# Designing a nanobody against a Marinigracilibium pacificum cupin

A protein surface made mostly of β-strands poses an awkward chemical problem. Charged and polar side chains lie among a few hydrophobic ones, and a binder must make up for the water it strips from them while finding enough nonpolar surface to grip. The target here is such a protein, a cupin from Marinigracilibium pacificum, and the binder is a nanobody of 119 residues.

Target sequence: MHRNDKYSEMSKGTVLILDKIVEYTSSAVNKKTIIKKNTGNITAISFDRGEELTQNSLPFDTFIQVMDGKTEVTIDKKSSKLLKGEAIIIPAHSLYTIKASDERCKIIAIIIKSGYENLSLN

Starting nanobody: QVQLQESGGGLVQAGGSLRLSCAASGISISTFSLAWYRQTPGKQRERIAIIFTSGDTWYVDSVKGRFTISRDDAKNTMYLQMNSLIPEDTAVYYCNLKINLLFGKLDFWGRGTQVTVSS

In silico complex, binder last:
Amino acid sequence: MHRNDKYSEMSKGTVLILDKIVEYTSSAVNKKTIIKKNTGNITAISFDRGEELTQNSLPFDTFIQVMDGKTEVTIDKKSSKLLKGEAIIIPAHSLYTIKASDERCKIIAIIIKSGYENLSLN
Amino acid sequence: QVQLQESGGGLVQAGGSLRLSCAASGISISTFSLAWYRQTPGKQRERIAIIFTSGDTWYVDSVKGRFTISRDDAKNTMYLQMNSLIPEDTAVYYCNLKINLLFGKLDFWGRGTQVTVSS
């Protein structure tokens, strides 16, 4: 018996098949939290054809790796096409879009927070 | 408040044309992708066309070559030009603005407009 809640972390110590963590849904983007800490997140995300994700500038770098299919990542108006197994680092403070146009895709998104982004040192 | 309002539906004979409009208020559409959906009696709502901010488009196979999605960001309006209509195109047509964020989602729908194609 297990719980499969998208808002809680996945079970530790259990083997994960990365492209099976999240399912495709018709005309939708799905998300599943793998790890969520104050210092960072790992999230699995699936995109049906024609779906996109747009993110305003974050104060953190974001690592994106394609687990299934292919995607187009646009960072500050520059586009890169990524195939399964390929990855890109989206710099902090960038506007970006991740889109599935002619093929659905699954990605892993990782954010690592330094803990110092908003600190003032006197 | 974000609102989407479709117009331009009606009764048309097979082989005819209609142009649907979707006017948005409460949000500028210029930075978002937009879509048209339709729902036929007894079936689930189907996405039929997408227009991205780049101007790129996508169509489901059943409407490709007959329907054209477009946008006028200055008028905050999206359009669907429907040509060579057939009775199978009879449906309620909905406009949709969906914004997927890394953390969160916003999803806005119009109330729909009826298109009826008679043989």

All structures and binding effects described here are computed, and none is measured. Residues are numbered sequentially along each chain, without an antibody numbering scheme. Each variant carries one edit and is compared with the working design, the best one up to that point.

## The CDR2 and CDR3 loops

The starting nanobody is the first working design. It has no reliable modelled position on the target, so none of its residues can be assigned a contact.

The first variant, Asp56Tyr, replaces a small acidic side chain in CDR2 with a large aromatic one. In the presence of this edit, predicted binding appears diminished. The variant has no dependable pose either, so the loss of charge cannot be separated from the gain in bulk.

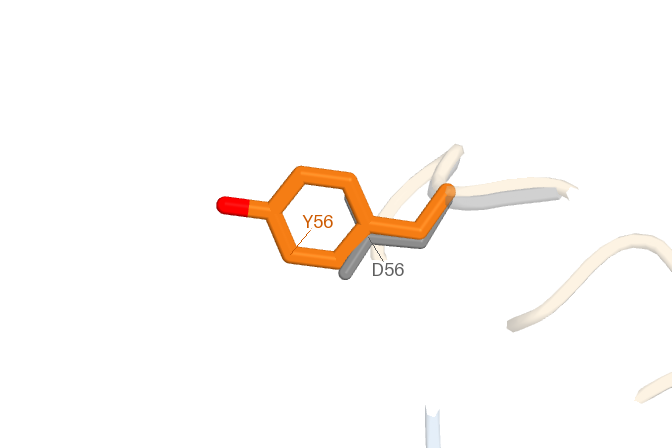
Asp56Tyr is shown with the old binder laid onto the new pose and no target residue near enough to draw; close-ups show the old side chain in gray, the new one in orange and target residues in blue. In every panel, a dashed line is a polar contact in that particular model; only those that persist from model to model count as bonds in the text.

Phe103Tyr adds a hydroxyl to an aromatic ring in CDR3. With the working design as the baseline, it keeps predicted affinity about level. The placement stays uncertain, and the hydroxyl offers no evident advantage, so Phe103 remains.

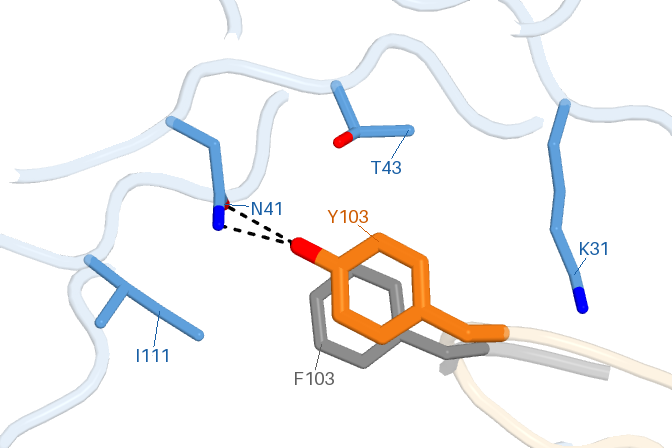
Phe103Tyr is shown with target Lys31, Asn41, Thr43 and Ile111.

Gly104Asn puts a polar side chain on the next CDR3 residue. Compared with the working design, it produces looser predicted binding. Glycine allows backbone shapes that other residues adopt less easily, but there is no trustworthy complex in which to check whether that matters.

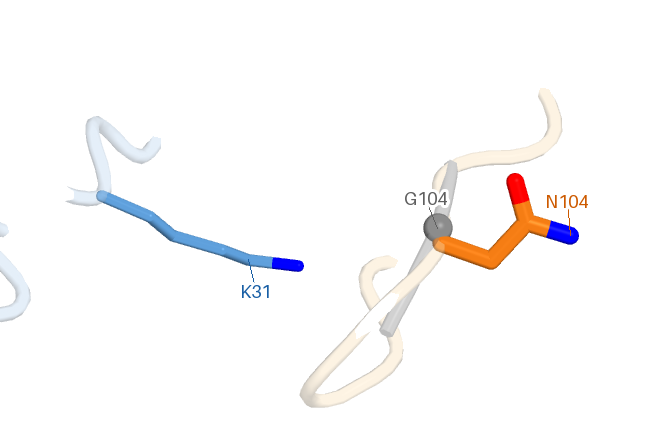
Gly104Asn is shown with target Lys31.

Asn100Leu exchanges a CDR3 amide for a hydrocarbon of similar size. With leucine present, modelled binding appears weaker. The edit removes the side chain's ability to form hydrogen bonds, although the unsettled pose leaves any lost partner unidentified.

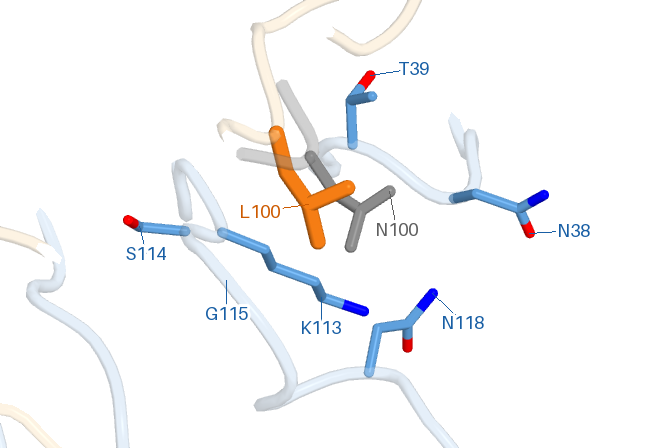
Asn100Leu is shown with the old binder laid onto the new pose, near target Asn38, Thr39, Lys113, Ser114, Gly115 and Asn118.

Back in CDR2, Phe52Ser trades an aromatic ring for a small hydroxyl side chain. Relative to the working design, it lowers predicted affinity. The position may need some nonpolar surface, though no credible contacts are available to support that inference.

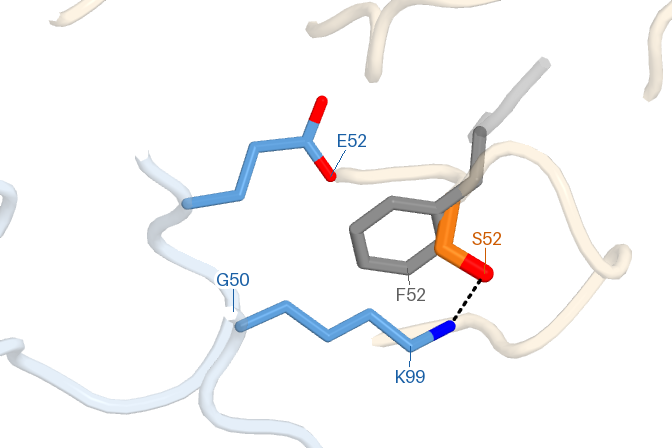
Phe52Ser is shown with target Gly50, Glu52 and Lys99.

Thr53Leu makes the neighboring CDR2 residue larger and wholly nonpolar. It produces looser computed binding than the working design. The nanobody still lacks a defined placement, and either the missing hydroxyl or the different shape could be responsible.

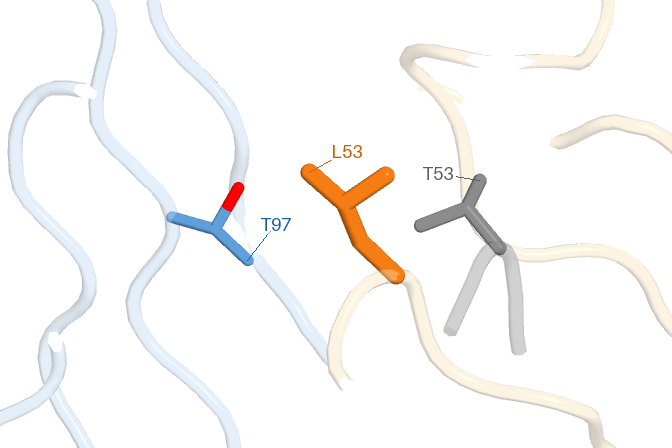
Thr53Leu is shown with target Thr97.

Leu101Val shortens a hydrophobic CDR3 side chain and moves its branch point next to the backbone. In its presence, predicted binding appears reduced. Valine has less reach and different backbone preferences, but the model is too uncertain to implicate either.

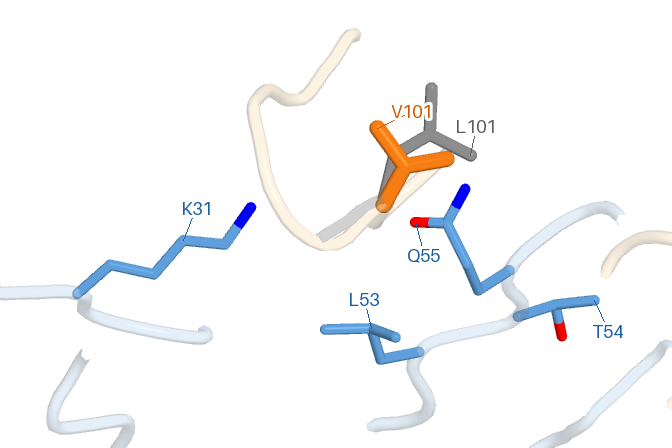
Leu101Val is shown with target Lys31, Leu53, Thr54 and Gln55.

Asp56Ser removes the CDR2 charge again, this time with a small polar replacement. Against the same baseline, it lowers predicted affinity, and the pose remains unresolved. Since both a large and a small neutral residue fare worse than aspartate, the carboxylate itself may be useful.

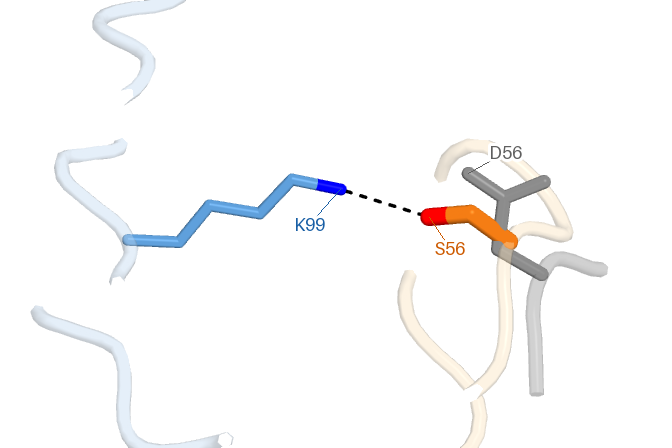
Asp56Ser is shown with target Lys99.

Asn100Thr keeps this CDR3 position polar but shortens and branches it. Compared with the working design, it gives looser modelled binding, again without a reliable complex. Taken with the leucine variant, this suggests a preference for the particular shape and hydrogen-bonding pattern of asparagine. None of the edits so far is kept.

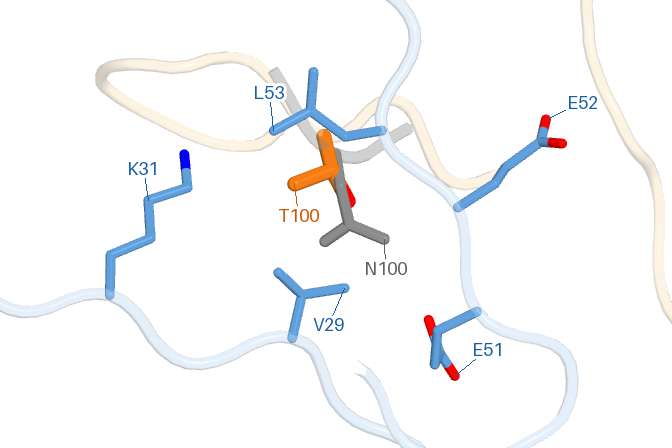
Asn100Thr is shown with target Val29, Lys31, Glu51, Glu52 and Leu53.

## Charge and backbone in CDR3

Ile99Lys replaces a branched hydrophobic CDR3 residue, which has no assignable contacts, with a flexible, positively charged one. In the presence of this edit, predicted binding appears greatly enhanced, and the variant becomes the working design.

The nanobody now has a pose from which contacts can be read, yet its new Lys99 makes no consistent contact with the target. Direct interactions therefore do not explain the gain. One possibility is that lysine, which is comfortable facing water, favors a loop arrangement that presents its neighbors to the cupin.

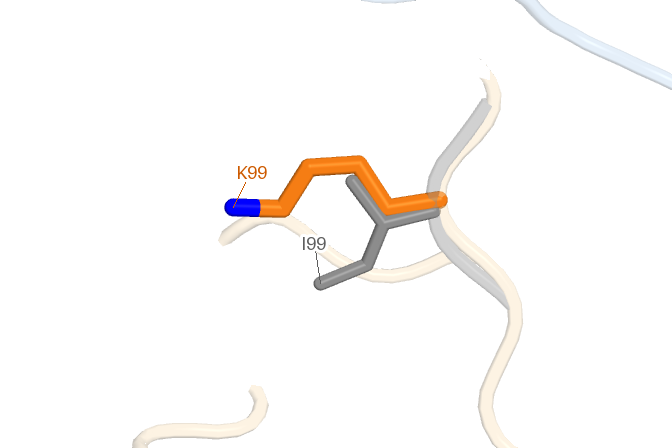
Ile99Lys is shown with no target residue close enough to be drawn.

Lys98Asp reverses the charge of the adjacent residue. In the working design, binder Lys98 forms a salt bridge with target Glu51 and a hydrogen bond to the backbone of target Ser27. From this baseline, the edit sharply lowers predicted affinity, and the pose becomes unreliable again.

Aspartate is short, cannot donate the same hydrogen bond, and would bring a negative charge toward Glu51. The likely reading is that Lys98 anchors the loop through both its charge and its reach, and it is retained.

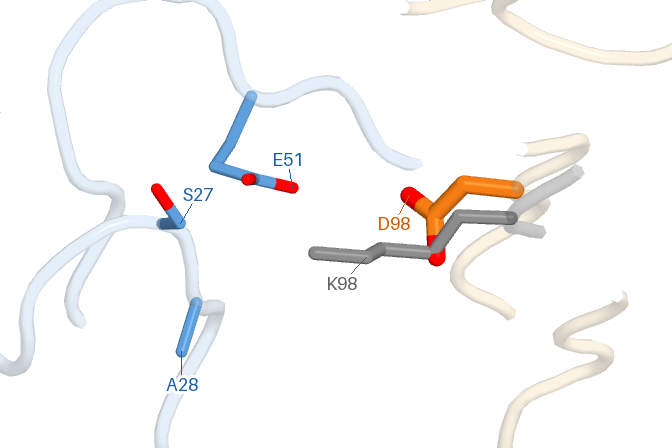
Lys98Asp is shown with target Ser27, Ala28 and Glu51.

Gly104Asn is now tested on the design that carries Ile99Lys, where the backbone of binder Gly104 is hydrogen-bonded to target Lys31. Compared with the working design, it produces roughly equivalent predicted binding.

Asn104 makes the same backbone bond, which may be why the side chain matters little in this pose. The same edit is unfavorable in the starting nanobody, so its effect seems to depend on the surrounding sequence. Glycine stays.

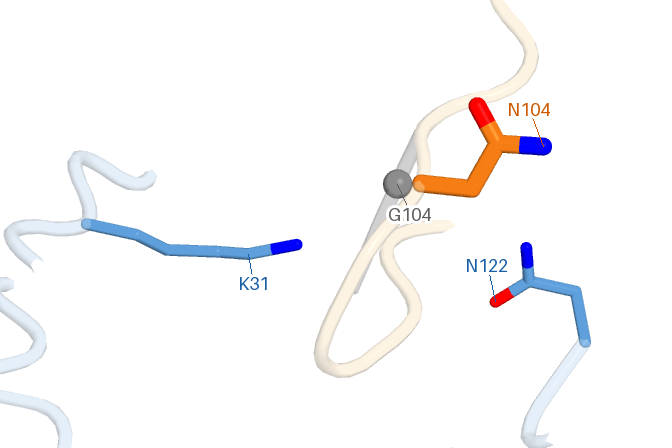
Gly104Asn is shown with target Lys31 and Asn122.

## CDR2 and the surface around target Gly50

Trp58Phe reduces the size of a CDR2 aromatic residue that rests against target Arg49. With this edit present, modelled binding appears enhanced, and the variant becomes the working design.

Phe58 keeps the Arg49 contact and also reaches target Ser101 and Asp102. Elsewhere, the binder's framework residue Arg47 gains a hydrogen bond to the backbone of target Gly50, and binder Phe52 comes against target Glu51. The smaller ring probably fits more closely between these target loops while still offering a flat face to the arginine.

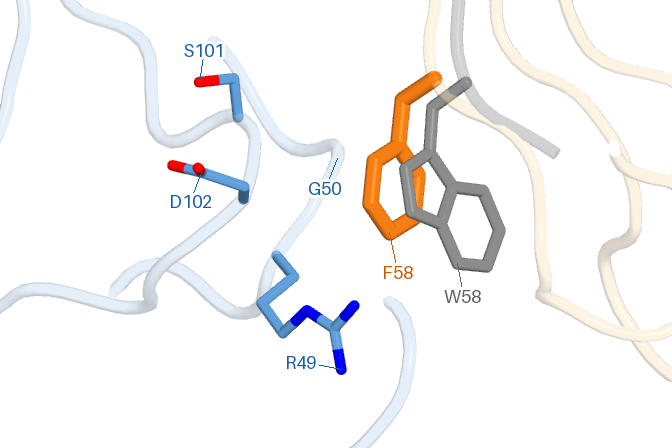
Trp58Phe is shown with target Arg49, Gly50, Ser101 and Asp102.

Phe52Leu swaps a ring for a smaller aliphatic side chain. Binder Phe52 lies against target Gly50, Glu51, Glu52, Lys99 and Ser101. With the working design as the baseline, the edit raises predicted affinity, and it is carried forward.

Leu52 touches less of the target, keeping Gly50, Glu52 and Lys99, but its neighbors gain. Binder Ser33 in CDR1 forms a hydrogen bond with target Glu52, binder Asp56 forms one with target Ser101, and binder Phe58 now meets target Gly50. In exchange, binder Arg47 loses its hydrogen bonds to the backbone of target Arg49 and Gly50, along with its packing against Gly50.

Leucine plausibly leaves room for the polar groups to pair up while still covering the hydrocarbon parts of the target's charged side chains. Serine, tried in the starting nanobody, may simply offer too little nonpolar surface.

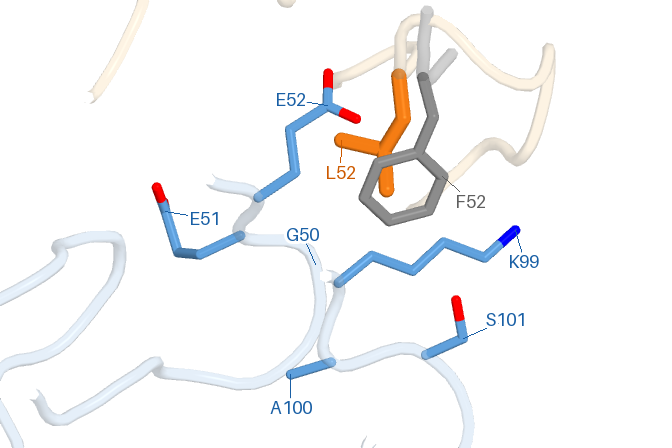
Phe52Leu is shown with target Gly50, Glu51, Glu52, Lys99, Ala100 and Ser101.

## Nonpolar side chains in CDR3 and CDR2

Leu101Phe enlarges a CDR3 residue whose backbone is hydrogen-bonded to target Lys31. Compared with the working design, it produces looser predicted binding and is set aside.

Phe101 preserves that bond, and the contact changes appear elsewhere. Binder Asp56 loses its hydrogen bond to target Ser101 and binder Phe58 leaves target Arg49, while binder Arg47 regains a bond to the Arg49 backbone. The ring may shift the whole nanobody slightly. Valine also fares worse here, in the starting design, so leucine's size and shape may suit the loop better than either replacement.

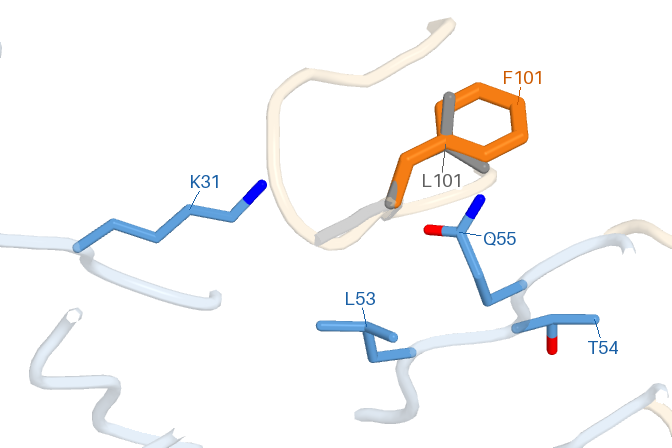
Leu101Phe is shown with target Lys31, Leu53, Thr54 and Gln55.

Phe58Gln puts a flexible amide in place of the CDR2 ring that sits against target Arg49, Gly50 and Ser101. In its presence, computed binding appears diminished, so Phe58 stays.

Gln58 forms hydrogen bonds with target Arg49, Asp102 and the backbone of Ser101, and it still touches Gly50. Binder Arg47 also picks up a bond to the backbone of target Arg49. These additions evidently do not make up for the ring, perhaps because exposed hydrogen bonds largely replace ones already made with water. Of the three residues tried here, the compact aromatic is favored.

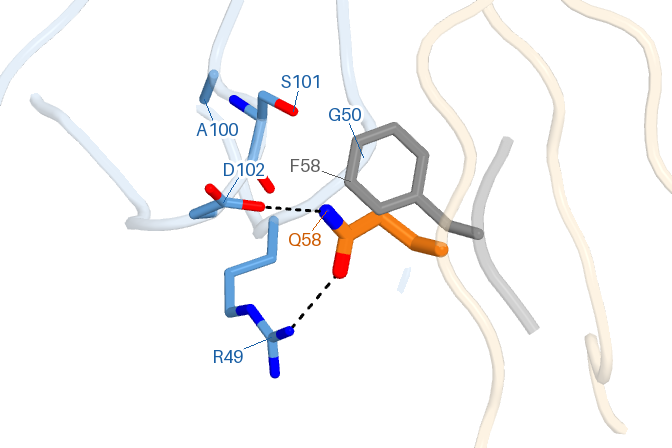
Phe58Gln is shown with target Arg49, Gly50, Ala100, Ser101 and Asp102.

## The interface as a whole

The best design carries Ile99Lys, Trp58Phe and Phe52Leu. It is predicted to bind far better than the starting nanobody, and its modelled interface is well defined.

Final nanobody: QVQLQESGGGLVQAGGSLRLSCAASGISISTFSLAWYRQTPGKQRERIAIILTSGDTFYVDSVKGRFTISRDDAKNTMYLQMNSLIPEDTAVYYCNLKKNLLFGKLDFWGRGTQVTVSS

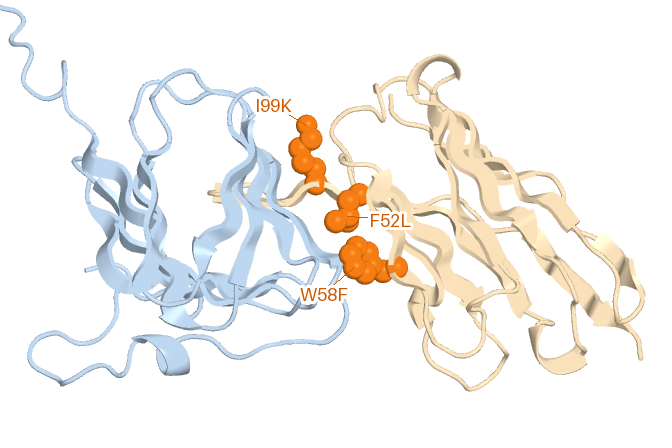
The whole final complex is shown with the target in pale blue, the binder in pale orange and the side chains that differ from the start as orange spheres.

The predictions favor charges that complement the target's. Binder Lys98 and Arg47 both form salt bridges with target Glu51, and binder Asp56 pairs with target Lys99. Small hydroxyl side chains complete the network, with binder Ser33 and Thr53 bonding to target Glu52 and binder Ser54 to target Lys99. The preferences for Asp56 and Thr53 fit these contacts, although they were tested only before the pose was defined.

In CDR3, the models favor a loop that presents its backbone to the target's strands. Binder residues 101, 102 and 104 use their main chain to bond with target Lys31, and binder Asn100 bonds to the backbone of target Glu52 and Thr54. Binder Leu102 and Phe103 cover target Ile111. Lysine is strongly preferred over isoleucine at binder position 99, despite having no steady partner.

For packing, the predictions favor moderate size, with leucine at binder positions 52 and 101 and phenylalanine at 58. They argue most strongly against a negative charge at 98. They also discourage neutral replacements for Asp56, changes to Asn100, leucine at 53, serine at 52, valine or phenylalanine at 101, and trading the ring at 58 for extra surface hydrogen bonds.